Designing a nanobody against a EutP/PduV family protein

How can a binder grip a surface where nonpolar side chains lie among lysines and glutamates? Covering nonpolar atoms is generally favorable, but polar groups that lose their water need new partners. This site on the EutP/PduV family microcompartment system protein from Clostridium sardiniense poses that problem.

Target sequence: MRKKRIMVVGPSRSGKTTIVNYLNDYNGPLKRTADVIYGENTMDIPSSYMENAWMYKHIIALAQDAKKIVFVLDSKNPKEVIGDGFSKLFNIEVIGVINKADSNYENIDKCKQSLKRIGIVEPYFLIRENSEVDIKKLKEYLLK

Starting nanobody: EVQLVESGGGLVQAGGSLRLSCVASGINISDAVLAWYRQPPGNERDWVATIFDSLLFYADSVKGRFTVSRDNAKNTLYLQMNSLEPEDTATYYCWDRLRKIWGQGTLVTVSS

Folding the sequences together gives this model.
Amino acid sequence: MRKKRIMVVGPSRSGKTTIVNYLNDYNGPLKRTADVIYGENTMDIPSSYMENAWMYKHIIALAQDAKKIVFVLDSKNPKEVIGDGFSKLFNIEVIGVINKADSNYENIDKCKQSLKRIGIVEPYFLIRENSEVDIKKLKEYLLK
Amino acid sequence: EVQLVESGGGLVQAGGSLRLSCVASGINISDAVLAWYRQPPGNERDWVATIFDSLLFYADSVKGRFTVSRDNAKNTLYLQMNSLEPEDTATYYCWDRLRKIWGQGTLVTVSS
Repeated sequence: MRKKRIMVVGPSRSGKTTIVNYLNDYNGPLKRTADVIYGENTMDIPSSYMENAWMYKHIIALAQDAKKIVFVLDSKNPKEVIGDGFSKLFNIEVIGVINKADSNYENIDKCKQSLKRIGIVEPYFLIRENSEVDIKKLKEYLLK
Repeated sequence: EVQLVESGGGLVQAGGSLRLSCVASGINISDAVLAWYRQPPGNERDWVATIFDSLLFYADSVKGRFTVSRDNAKNTLYLQMNSLEPEDTATYYCWDRLRKIWGQGTLVTVSS
């Protein structure tokens, strides 16, 4: 079957699992194949893959089966993770998501600056905790 | 084959209004993710606004003053710019996000 999933990437503690669950409607079994976790609509890439430059080849290979890539950052912990221009490694659209976007403005701005440095263009999707409106907007963009 | 052509730029006094147009050919804009960017003199291109289906996104610096819209029958994207300030002086570009195609730009100069 040629179903393509949304590849979800991000540093550890970015809240990737929360985004993964939203995109699968908290529905269906998750299947682990090696370190990658597959849901109905997603492939969830281990954060350690991004922290190690030799793993980039694996991420690029996995992206061949991806519809789009979602890069998740946590505004409450805006750590720098990836070298400049990471998004340019892919032929498909890379979308920036800033999770827990009810934190202070400075941290959200730091996340925006990080996404820009990574090469991910605006608009970024700001997801406040428990906001169905923010999730619906993200889903409408990603799954349509 | 795909082309984006901007028009409507010019000289306008601060507080004035201007409407930019971006005419697309070779694509159906109703299916596209389209954006306006601007490049102030001596600076990098900055994101202004994006439209996708019913979704509208604006940079903080233009919220409440600029409105992005489209006319699918004319295959045209618009940027309505109100309450213009000298800081809005820039070359404005239309961008197709998915195809990564830029227009040639139209210059907007806002005088004080």

All structures here are modeled, so every effect on binding is a prediction rather than a measurement. Residues are numbered sequentially along each chain, not by an antibody scheme. Each step mutates the incumbent, the best nanobody so far, and is compared with it.

Step 1. What does Asp53→Asn/Ser54→Asn/Phe57→Leu do in CDR2? Result: Predicted affinity is much lower, and the starting design stays. In that design, Asp53 forms a salt bridge with target Lys144, Ser54 hydrogen-bonds to target Glu140, and Phe57 rests against target Pro123, Phe125 and Lys137. The variant cannot be placed reliably, so disruption of any of these could be responsible.

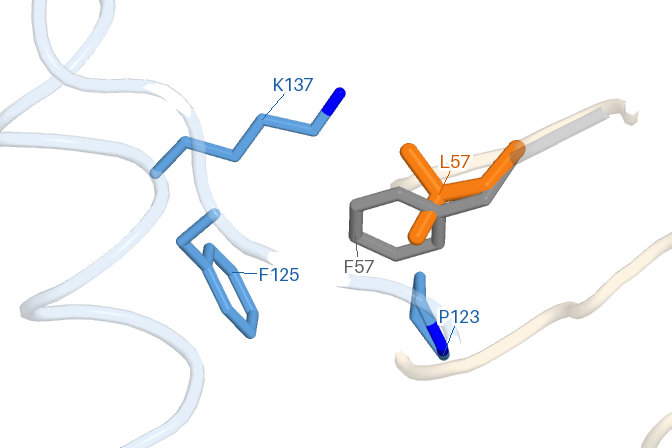
Phe57→Leu laid onto the incumbent's pose near target Pro123, Phe125 and Lys137, with the old side chain gray, the new one orange and target residues blue. Here and below, any dashes link polar atoms that lie close in one sampled model; the text counts only contacts that most of the models share.

Step 2. How does Ser54→Arg fare alone? Result: Predicted affinity is lower, so serine remains. Its small hydroxyl bonds to target Glu140. Arginine could in principle pair with that acid, but no dependable pose emerges, suggesting that fit matters more here than opposite charge.

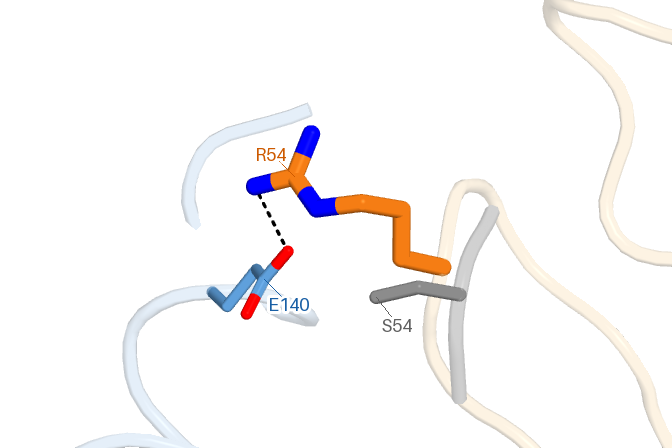
Ser54→Arg beside target Glu140.

Step 3. What follows from Val33→Asn/Phe52→Gln/Leu56→Thr, across CDR1 and CDR2? Result: Predicted affinity is higher, and this becomes the incumbent. Val33 and Phe52 lie against target Tyr141. In their place, Asn33 hydrogen-bonds to that tyrosine, while Gln52 keeps the packing and bonds to its backbone. Leu56 only grazes target Lys137, whereas Thr56 bonds to it through the binder's backbone. Together these gains appear to outweigh losing Asp53's salt bridge and a hydrogen bond from binder Arg97 to target Tyr141.

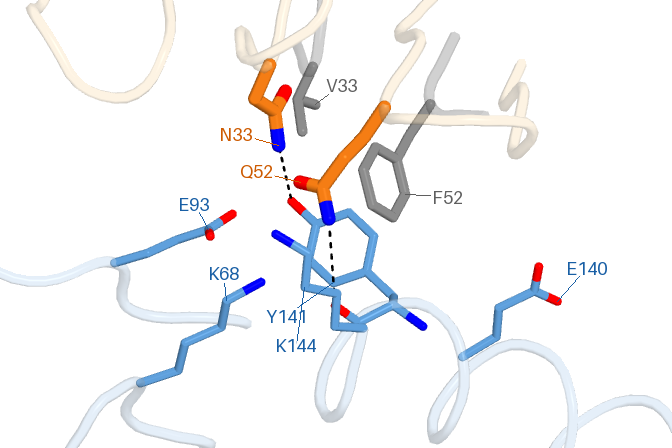
Phe52→Gln and Val33→Asn with target Lys68, Glu93, Glu140, Tyr141 and Lys144.

Step 4. What happens with Thr56→Ser/Phe57→Leu in CDR2? Result: The pair gives far lower predicted affinity and is dropped. Serine could still offer Thr56's backbone bond to target Lys137, but leucine lacks the flat ring that Phe57 sets against target Pro123, Phe125, Lys137 and Tyr141. Lost packing is plausible, though the variant's placement is uncertain.

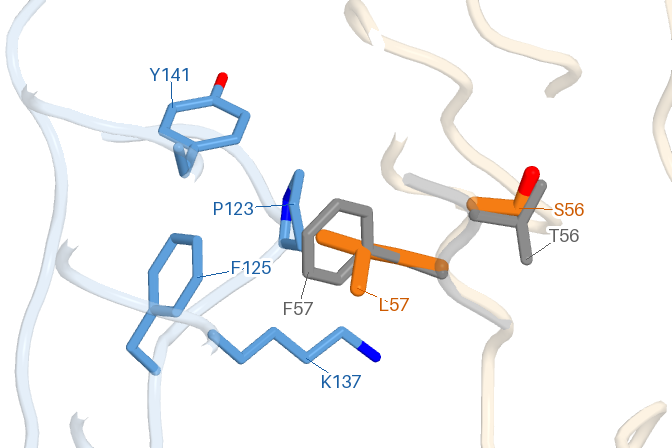
Thr56→Ser/Phe57→Leu laid onto the incumbent's pose, with target Pro123, Phe125, Lys137 and Tyr141.

Step 5. What about Leu55→His/Arg97→Lys, in CDR2 and CDR3? Result: The incumbent stays, as predicted affinity is much lower. Leu55 packs against target Glu140 and Tyr141. Arg97 forms a salt bridge with target Glu93 and bonds to the target backbone at Val94, Val121 and Glu122. Lysine keeps the charge but lacks arginine's spread of hydrogen-bond donors, and histidine is more polar than leucine. Either may explain the lack of a reliable pose.

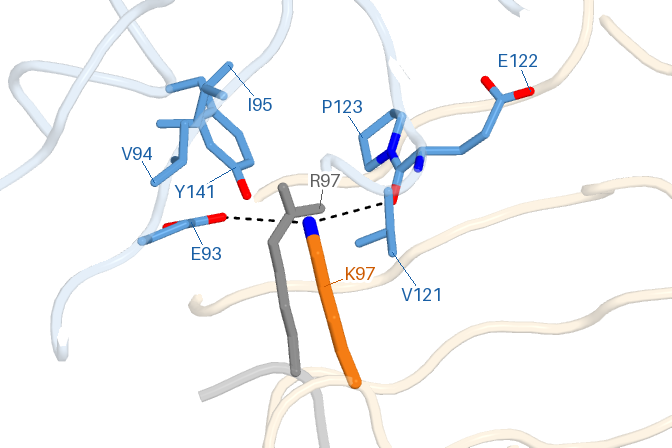
Arg97→Lys among target residues including Glu93, Val94, Val121 and Glu122.

Step 6. How does Asn33→Ile/Gln52→Phe/Leu98→Asn compare? Result: Predicted affinity is far lower, and nothing is kept. The nonpolar replacements cannot reproduce the amides' hydrogen bonds to target Tyr141, and CDR3 gives up the leucine that touches target Glu93. Both are possible costs, but the new contacts are unresolved.

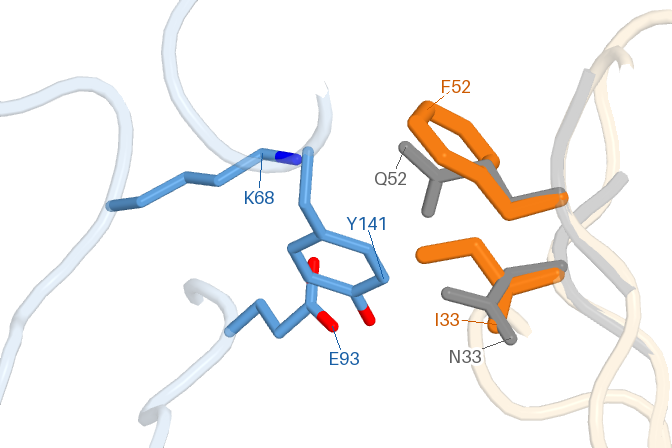
Asn33→Ile and Gln52→Phe laid onto the incumbent's pose, with target Lys68, Glu93 and Tyr141.

Step 7. What is the effect of Asn33→Phe/Phe57→Trp/Leu98→Gly? Result: Much lower predicted affinity leaves the incumbent in place. Phenylalanine removes the amide that bonds to target Tyr141, tryptophan may crowd the patch around target Pro123, and glycine has no side chain to lay against target Glu93. Without a trustworthy pose, these explanations remain inferences.

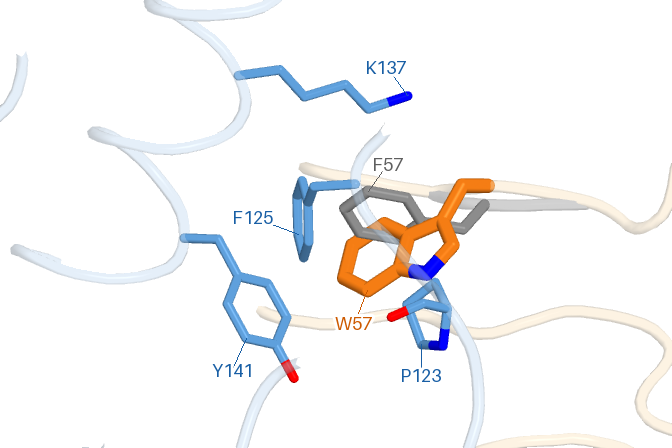
Phe57→Trp laid onto the incumbent's pose, with target Pro123, Phe125, Lys137 and Tyr141.

Step 8. Where does Leu55→Val/Phe57→Trp lead? Result: Predicted affinity is far lower, and the pair is set aside. The variant has no clear placement. Shorter valine may not reach target Glu140 and Tyr141 as leucine does, while tryptophan may be too broad for the surface that Phe57 covers.

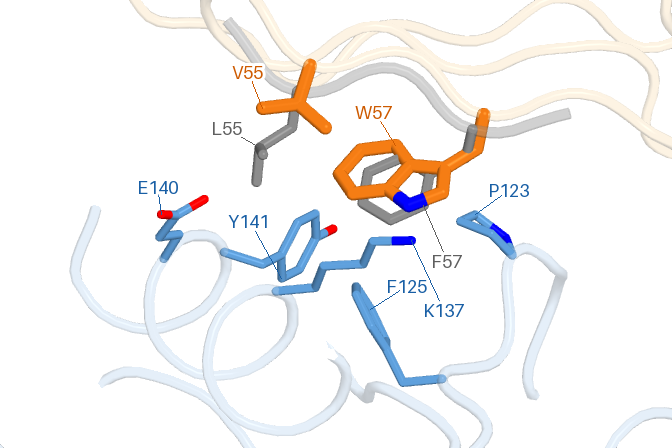
Leu55→Val/Phe57→Trp with target Pro123, Phe125, Lys137, Glu140 and Tyr141.

Step 9. What does Thr50→Val/Phe57→Leu bring to CDR2? Result: It is dropped for much lower predicted affinity. Both original residues touch target Pro123, and the variant's contacts cannot be assigned. Valine keeps threonine's shape without its hydroxyl, while leucine gives up an aromatic face, a common partner for proline. Phe57→Leu is again a suspect, but is not tested alone.

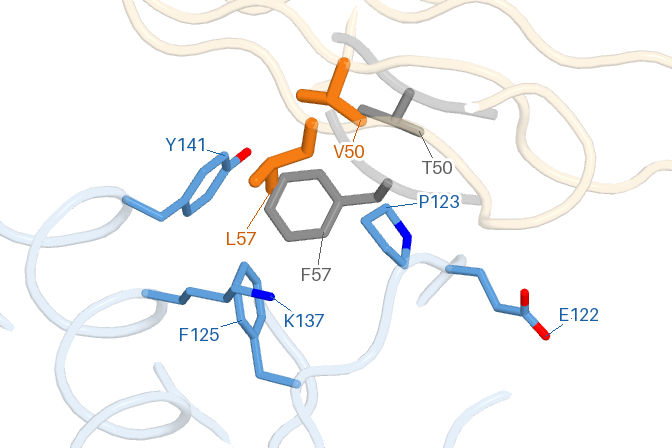
Thr50→Val/Phe57→Leu with target Glu122, Pro123, Phe125, Lys137 and Tyr141.

Step 10. How do the neighboring mutations Ser54→Lys/Leu55→Val perform? Result: Predicted affinity is far lower, so neither carries forward. Ser54 and Leu55 both meet target Glu140, one by hydrogen bonding and the other by packing. As in step 2, a long cation at position 54 comes with no reliable pose, although valine may share the blame.

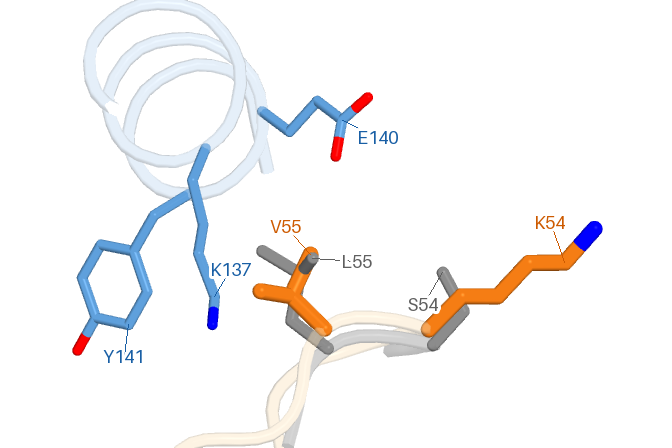
Ser54→Lys/Leu55→Val with target Lys137, Glu140 and Tyr141.

Step 11. What comes of Leu55→Val/Trp95→Leu? Result: The incumbent holds against a variant of much lower predicted affinity. Trp95 in CDR3 lies against target Val121, and Leu55 against target Glu140 and Tyr141. Shrinking both may loosen the packing in separate places, though the model cannot settle where the variant sits.

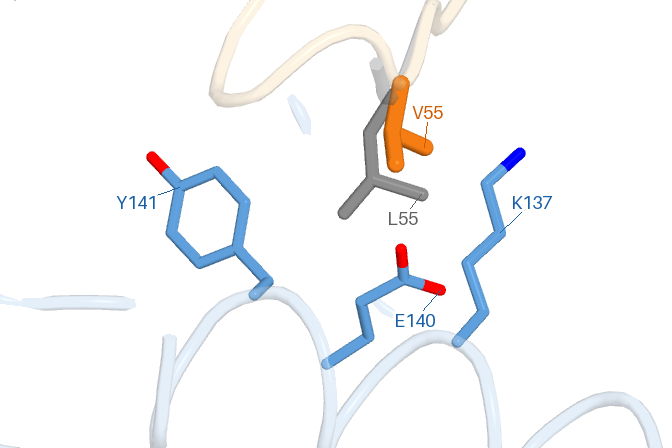
Leu55→Val laid onto the incumbent's pose, with target Lys137, Glu140 and Tyr141.

Step 12. What happens with Ile29→Val/Leu98→Ile, in CDR1 and CDR3? Result: Predicted affinity is higher, and both mutations join the incumbent. Neither residue at position 29 makes lasting contact with the target, and Ile98 touches target Glu93 just as Leu98 does. The contacts do not explain the gain.

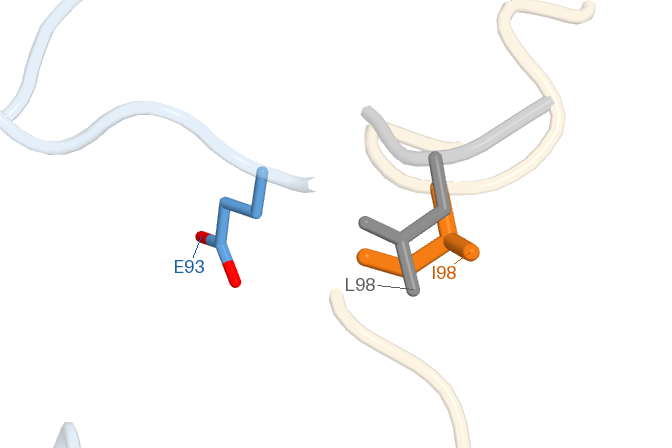
Leu98→Ile beside target Glu93.

Step 13. How does Asp31→Tyr/Leu55→Phe/Lys100→Arg fare across the CDRs? Result: With far lower predicted affinity, it is discarded. Tyr31 loses Asp31's faint contact with target Lys144. Phe55 still meets target Glu140 and Tyr141, but not Lys137, which Leu55 now reaches. Arg100 touches target Lys88, where Lys100 has no steady partner. Elsewhere, binder Asn33 gains a bond to target Glu93 and Arg97 gains contact with target Val121, but the bonds from Ser54 to target Glu140 and from Arg97 to the target Glu122 backbone disappear. The new contacts seem not to repay these losses.

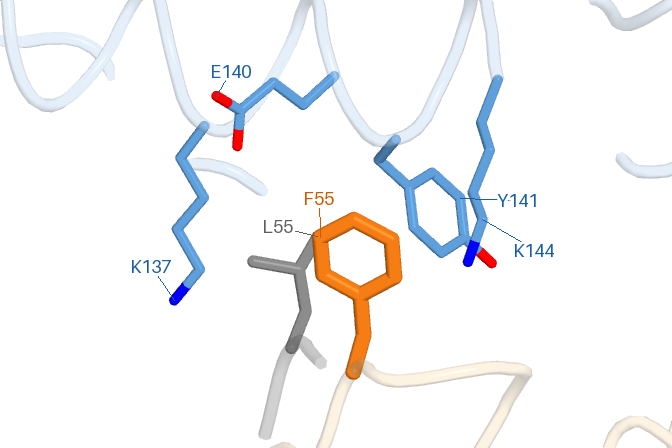
Leu55→Phe with target Lys137, Glu140, Tyr141 and Lys144.

Step 14. What does Leu55→His/Phe57→Tyr/Arg97→Met do? Result: Predicted affinity is much lower, and the incumbent stands. Methionine cannot supply Arg97's salt bridge to target Glu93 or its bonds to the target backbone. The other mutations add polar groups where Leu55 and Phe57 pack against target Lys137 and Tyr141. Any could contribute, and no credible pose distinguishes them.

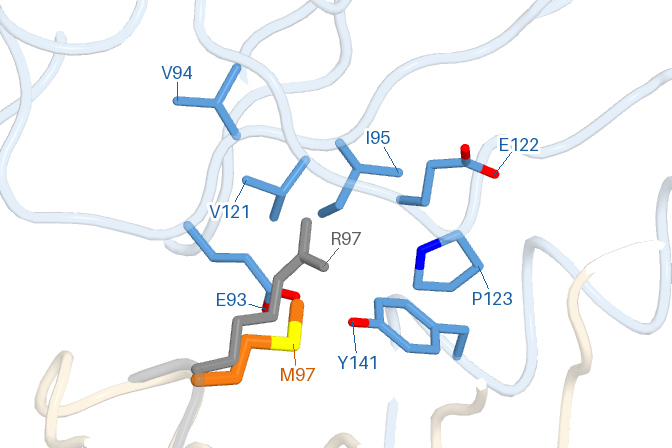
Arg97→Met laid onto the incumbent's pose, near target Glu93, Val94, Glu122 and Tyr141.

Step 15. What is the effect of Asp53→Gly in CDR2? Result: Higher predicted affinity makes this the incumbent. Both residues merely brush target Lys144, the salt bridge having gone in step 3. Binder Gln52 now packs against that lysine, and Arg97 regains its hydrogen bond to target Tyr141. Glycine may help by removing an unpaired charge or letting the loop adjust.

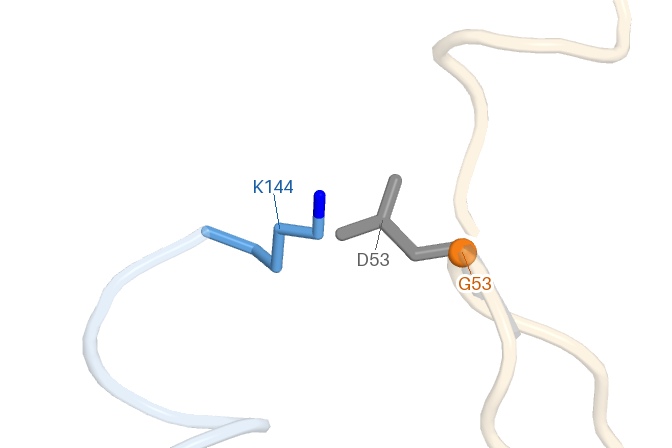
Asp53→Gly beside target Lys144.

The best design carries Ile29→Val/Val33→Asn/Phe52→Gln/Asp53→Gly/Leu56→Thr/Leu98→Ile. Its predicted affinity is far higher than the starting nanobody's, and its interface is modeled with confidence.

Final sequence: EVQLVESGGGLVQAGGSLRLSCVASGINVSDANLAWYRQPPGNERDWVATIQGSLTFYADSVKGRFTVSRDNAKNTLYLQMNSLEPEDTATYYCWDRIRKIWGQGTLVTVSS

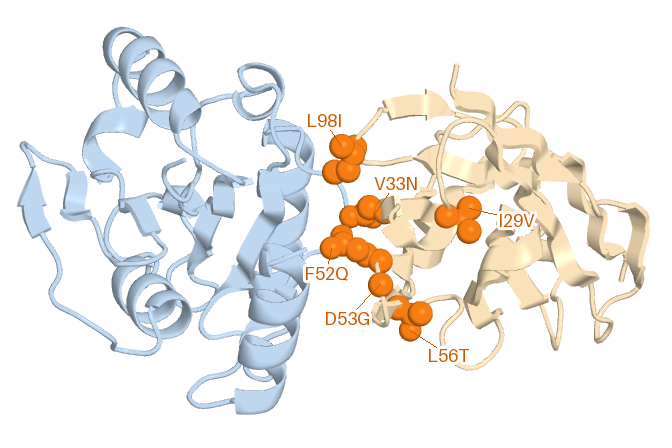
The final complex, with the target pale blue, the binder pale orange and side chains that differ from the start as orange spheres.

What does this target want from a binder? The predictions favor a nonpolar center, with binder Phe57 against target Pro123, Phe125, Lys137 and Tyr141, and Leu55 along the helix bearing target Glu140. Binder Trp47 and Thr50 add packing at target Pro123, and Trp95 at target Val121.

Around that center, they favor well-placed polar groups: amides at binder positions 33 and 52 beside target Tyr141, a small hydroxyl at 54 for target Glu140, and arginine at 97 for target Glu93 and nearby backbone. Framework Glu44 also pairs with target Lys116. Glycine is preferred to aspartate at 53, the only gain traced to a single mutation.

The predictions argue against long cations at 54, resizing or adding polarity to Leu55 and Phe57, and replacing Arg97. Apart from Ser54→Arg, these cautions rest on combined mutations, so each position's share remains uncertain.